Client: The target is a DUF5329 domain-containing protein from Aquabacterium olei: MSRALCTVLAALACHVSHAATPATTRSEIDGLLKALQQSGCVFQRNGSWFSATEAKAHMLRKLDYLEDKRGGVPSAEAFIEQAATRSSMTGQAYQVRCGTAPAEPSAQWMTRTLKQVRHPGS

The starting design is a 67-residue minibinder: QEFSEEEKEEQRYTMKEFFKDLLEKPGIKPPGLDPKKVDFENMSDEEHKKYLKIYLKYAKNYPSYAD

A model of the two together, with the target as the first chain:
Amino acid sequence: MSRALCTVLAALACHVSHAATPATTRSEIDGLLKALQQSGCVFQRNGSWFSATEAKAHMLRKLDYLEDKRGGVPSAEAFIEQAATRSSMTGQAYQVRCGTAPAEPSAQWMTRTLKQVRHPGS
Amino acid sequence: QEFSEEEKEEQRYTMKEFFKDLLEKPGIKPPGLDPKKVDFENMSDEEHKKYLKIYLKYAKNYPSYAD
């Protein structure tokens, strides 16, 4: 009786609670996307260049997918790998270009930016 | 290109969201597509490839979808 009741409650709660992105991870992702939006860089997907504002919107859609279907993300590094590295539609790596600098893989830019998010003079 | 099952699941999710939103808003409309009649979660491989090709052609006009 009590085991069956706990199992039912645990099943319902486990479906929801197992799917959560940690609050600290979400804070770091929000910091990444803020830094991205303020960067003045342009972002390439599948051969087309998009503004930083458009790239933020795209990465929020990818986060929504991960939270809806993949149980969230356990870290900001996992978010970069799963949402900011390559197109799921073509397999092509995302690129970023800032000012006159050469384009670089978005994963590299995001990883460097994450270090700055973590070390803002806390 | 050969995609993992996890990549194909993301493709189906993304296509479902894109084609649903495209039909609800005026703009570029792919010919011969009625998303209400498509079960994006249970498409045949041939349907999947067809809709992926249509997606790649049109999604670049919708920057939040241009994955």

What does the site look like?

Consultant: The target offers a basic helical face, including R61, K62 and K69 around Y65, beside a loop carrying S87, S88, M89 and T90. Its R45 and F50 lie on strands. Both binder helices gather around the target's M89, and the binder's tail reaches the strands. The structures are modelled, so every effect on binding is a prediction, not a measurement.

Client: What does S4T do in the binder's opening loop?

Consultant: S4 has no lasting contact with the target, and computed binding is essentially unchanged. Threonine finds no partner either, so the starting design remains the baseline.

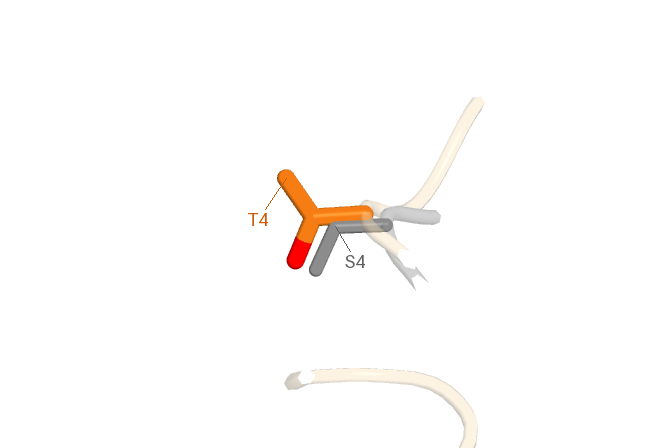
S4T, with the old side chain gray and the new one orange; target residues, otherwise blue, are too distant to appear. Each close-up shows one of several predicted models, with close polar atoms joined by dashes; the text goes by what most predictions agree on, which may be fewer bonds.

Client: And F3L, next door?

Consultant: F3 rests against the target's M89 and T90. This variant is less likely to bind, by the model. Leucine holds neither contact, probably because it lacks the ring's reach.

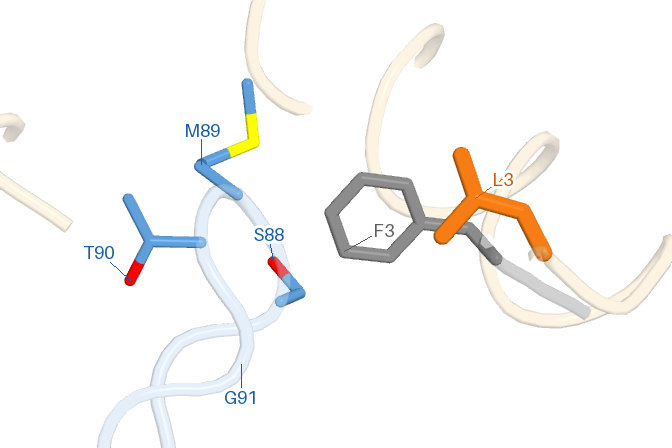
F3L beside target residues S88, M89, T90 and G91.

Client: What about A66Q in the tail?

Consultant: A66 touches the target's F50, and its backbone hydrogen-bonds to the target's R45. Computed binding goes down. Glutamine keeps both contacts, but binder L56 and P63 lose touch with target T90 and E54, respectively. Those losses may outweigh a new salt bridge from binder E41 to target K69.

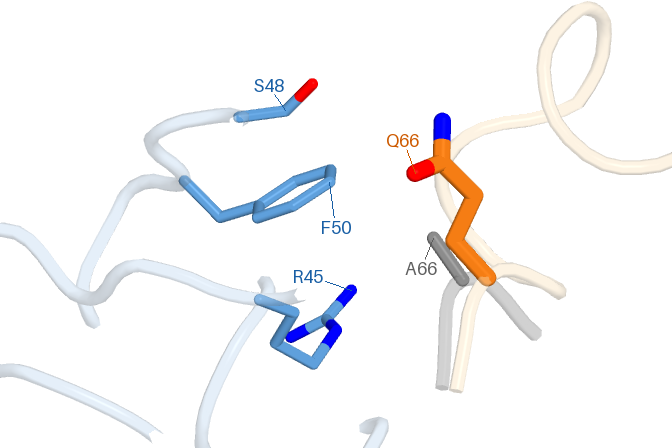
A66Q with the target's R45, S48 and F50.

Client: How does E10D+E41K fare?

Consultant: E10, in helix 1, forms a salt bridge with the target's K62 and hydrogen-bonds to its Y65 and S88. Binder E41 sits in a loop with no steady partner. The pair is predicted to be tolerated, without gain, and is not kept. The shorter aspartate stays against target Y65 and trades K62 and S88 for a salt bridge with R70, which may compensate. K41 stays out of contact.

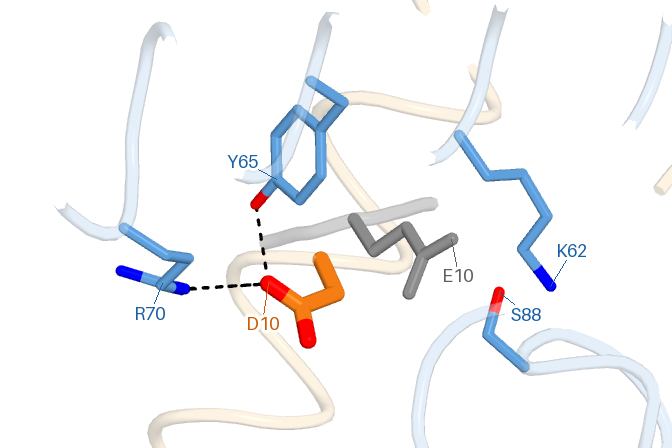
E10D among target residues K62, Y65, R70 and S88.

Client: What about the same shortening one position earlier, E9D?

Consultant: E9 pairs with the target's R70. This variant comes out level with the baseline in the prediction, so E9 stays. Aspartate keeps that salt bridge, adds another to target K69 and hydrogen-bonds to target Y65. Extra contacts need not improve a design.

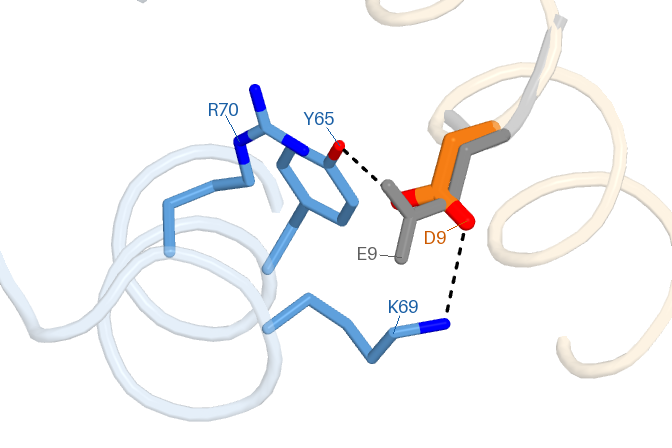
E9D with the target's Y65, K69 and R70.

Client: Further along helix 1, what does T14I do?

Consultant: T14 lies against the target's M89. The modelled interaction gets stronger, and T14I joins the baseline. Isoleucine touches the same methionine, and a wholly nonpolar side chain plausibly suits that greasy partner better than one bearing a hydroxyl.

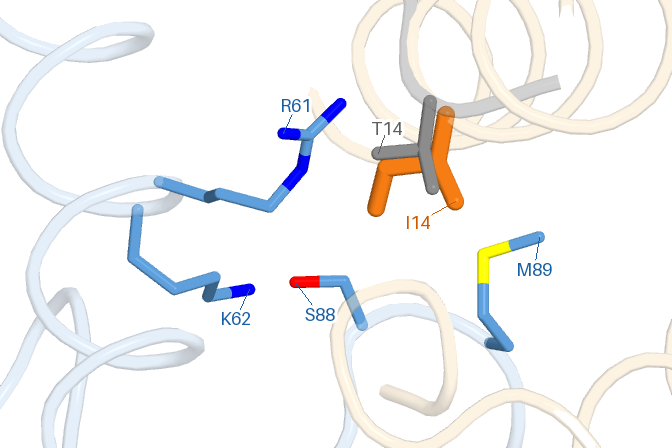
T14I near target residues R61, K62, S88 and M89.

Client: What happens with P26Y+A66I?

Consultant: P26, in helix 1, has no stable target contact. A66 lies against the target's F50, with backbone hydrogen bonds to its R45 and now H58. The pair is predicted to be advantageous, and both substitutions are carried forward. Y26 stays off the target, while I66 retains the R45 and F50 contacts. Isoleucine may suit the aromatic ring better than small alanine or polar glutamine, but neither substitution can be credited alone.

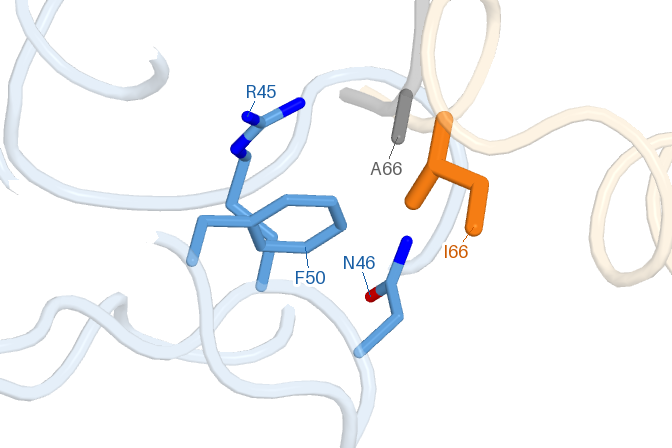
A66I beside the target's R45, N46 and F50.

Client: And P63M, also in the tail?

Consultant: In this baseline, P63 only grazes the target's R45 and F50. The variant comes out behind in the prediction. Methionine spreads across both, plus target E54, A55 and H58, but binder I66 loses its backbone hydrogen bond to R45. Proline's rigidity may position the tail in a way that added packing cannot replace.

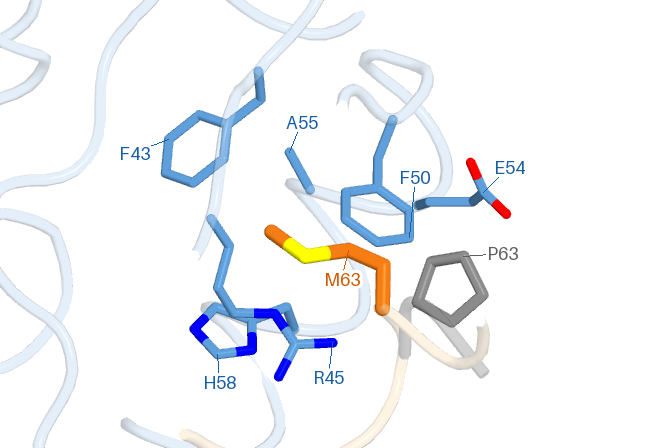
P63M, with the old binder laid onto the new pose, near target F43, R45, F50, E54, A55 and H58.

Client: Back in helix 1, what about Q11W?

Consultant: Q11 hydrogen-bonds to the backbone of the target's S88 and leans on its M89. Computed binding goes down sharply. Tryptophan still touches the methionine but loses the hydrogen bond, and binder D67 loses its backbone bond to target N46. A bulky ring seems a poor substitute for a well-placed amide.

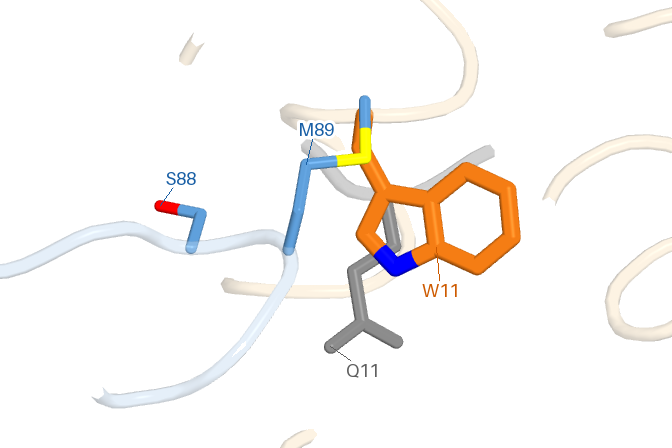
Q11W with target residues S88 and M89.

Client: What does D67E do at the binder's C-terminus?

Consultant: D67 hydrogen-bonds with the target's N46, H58, S87, S88 and Y94, forms a salt bridge with its K62 and touches its M89. The substitution is predicted to be severely damaging. Glutamate keeps no steady contact at all. Since the charge is unchanged, the likely cause is geometry: this polar pocket seems unable to fit an extra methylene.

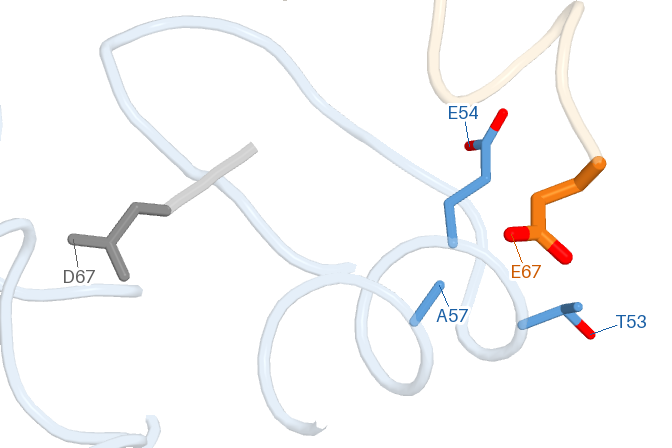
D67E, with the old binder laid onto the new pose, near target T53, E54 and A57.

Client: How does Q11I compare with the baseline?

Consultant: It replaces the glutamine that meets the target's S88 backbone and M89, and the modelled interaction gets weaker. Isoleucine preserves the methionine contact, but its side chain cannot hydrogen-bond. Taken with tryptophan, this suggests that packing alone is not enough here.

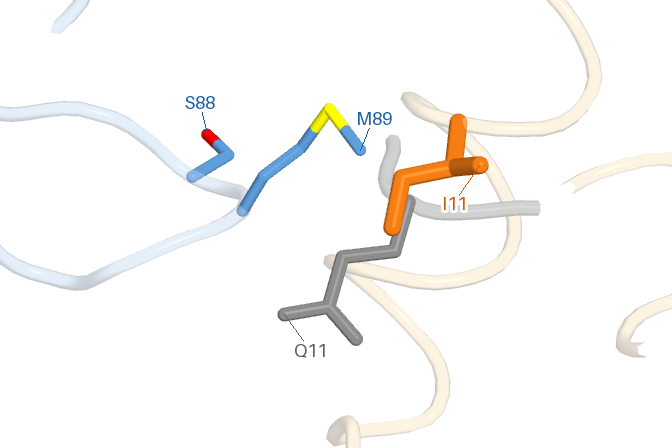
Q11I beside the target's S88 and M89.

Client: What about Y55A in helix 2?

Consultant: Y55 sits against the target's M89. By the model, this variant is far less likely to bind. Alanine hardly reaches the methionine, and although binder L56 comes into contact with it, that apparently cannot replace the broad aromatic surface.

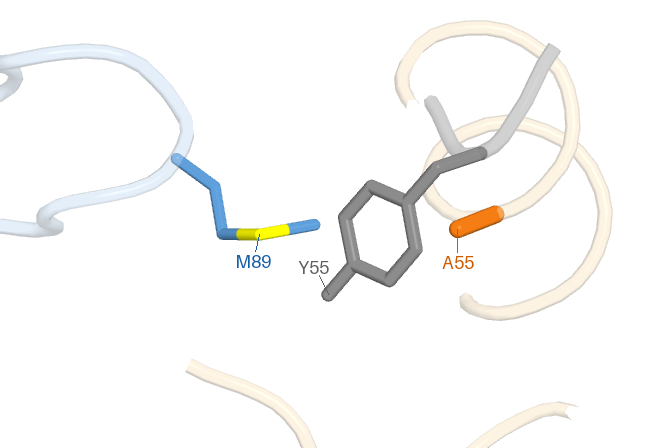
Y55A with target residue M89.

Client: And E10S+Q11M?

Consultant: E10 engages the target's K62, Y65 and S88, while Q11 meets its S88 backbone and M89. The pair comes out far behind in the prediction. Serine still contacts target Y65 and S88 but forms no salt bridge, and methionine nestles against the loop without the backbone hydrogen bond. Both polar losses could contribute, in unknown shares.

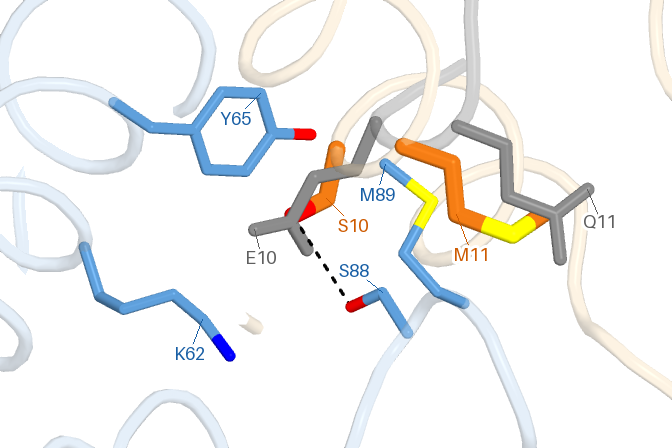
E10S+Q11M among the target's K62, Y65, S88 and M89.

Client: What does E9Q do?

Consultant: E9 lies along the target's R70 in a salt bridge. Computed binding goes down. Glutamine only brushes target Y65 and R70. Since aspartate is tolerated here, charge probably matters more than length.

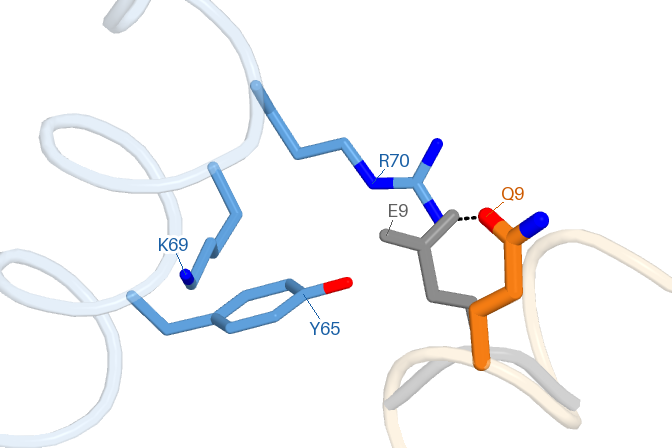
E9Q near target residues Y65, K69 and R70.

Client: How about E9K+E10Y?

Consultant: These glutamates pair with the target's R70 and K62, respectively, and replacing them this way is predicted to be damaging. K9 puts a positive charge beside the arginine, while Y10 lies against target K62, Y65 and S88 without a salt bridge. That fits a basic surface preferring acidic partners, though the two effects cannot be separated.

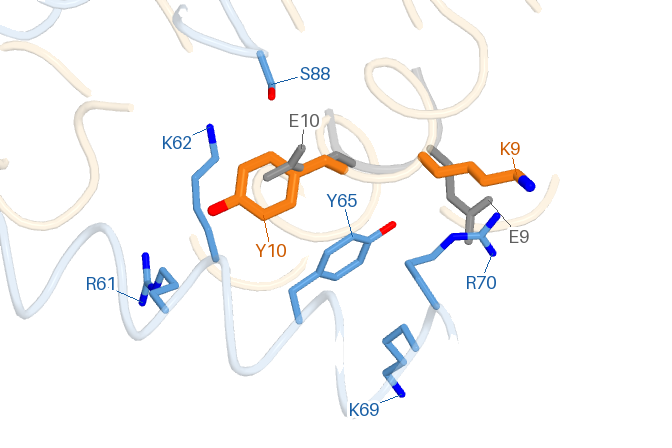
E9K+E10Y with the target's R61, K62, Y65, K69, R70 and S88.

Client: What happens with S64E in the tail?

Consultant: S64 makes a backbone hydrogen bond to the target's R61. Computed binding goes up, and S64E enters the baseline. Glutamate makes the same bond, so the contacts do not explain the gain. General attraction to the basic surface is one possibility.

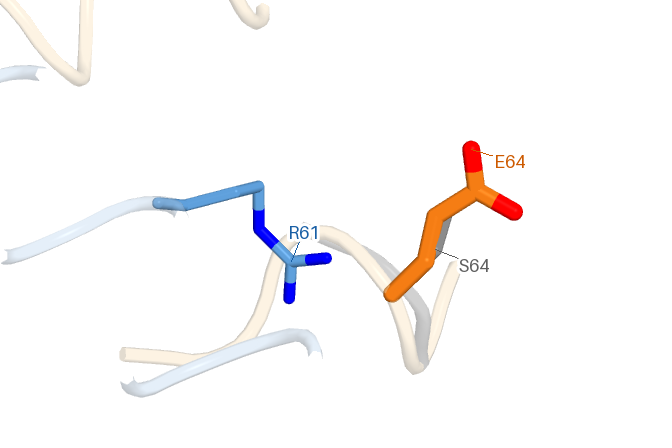
S64E beside target residue R61.

Client: Which design is best overall?

Consultant: The one carrying T14I+P26Y+S64E+A66I, which has a confidently modelled interface and comes out far ahead of the start in the prediction: QEFSEEEKEEQRYIMKEFFKDLLEKYGIKPPGLDPKKVDFENMSDEEHKKYLKIYLKYAKNYPEYID

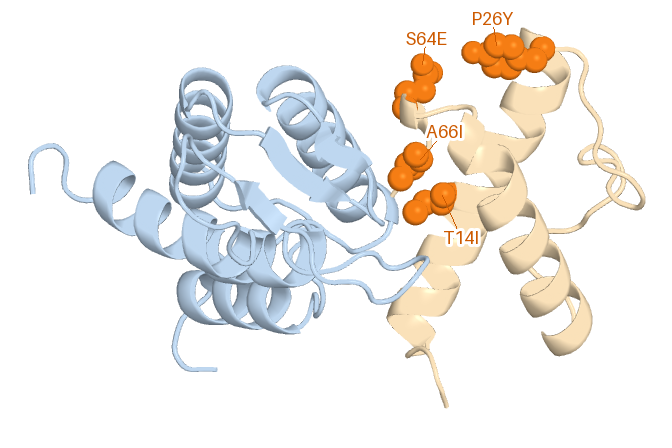
The final complex, with the target pale blue, the binder pale orange and the substituted side chains as orange spheres.

Client: So what does this target want from a binder?

Consultant: The predictions favor nonpolar cover around the target's M89, combined with precisely placed polar groups. On the binder, that cover comes from aromatic rings at 3 and 55, isoleucine at 14 and leucine at 52. The key polar residues are aspartate at 67, fitted among the target's H58, K62, S87 and Y94, and glutamine at 11, bonded to the target's S88 backbone.

They also favor acids at binder positions 9 and 10, facing the basic patch. Side-chain length seems flexible there, although E9's salt bridge is not a steady feature of the final model. In the tail, they favor proline at 63 and glutamate at 64. Isoleucine at 66, against the target's F50, is supported only together with P26Y.

By the same predictions, avoid lengthening binder D67, shrinking F3 or Y55, swapping Q11 for a hydrophobic residue, or removing the negative charges at 9 and 10. Glutamine at 66 and methionine at 63 are also disfavored, even though that methionine touches more of the target.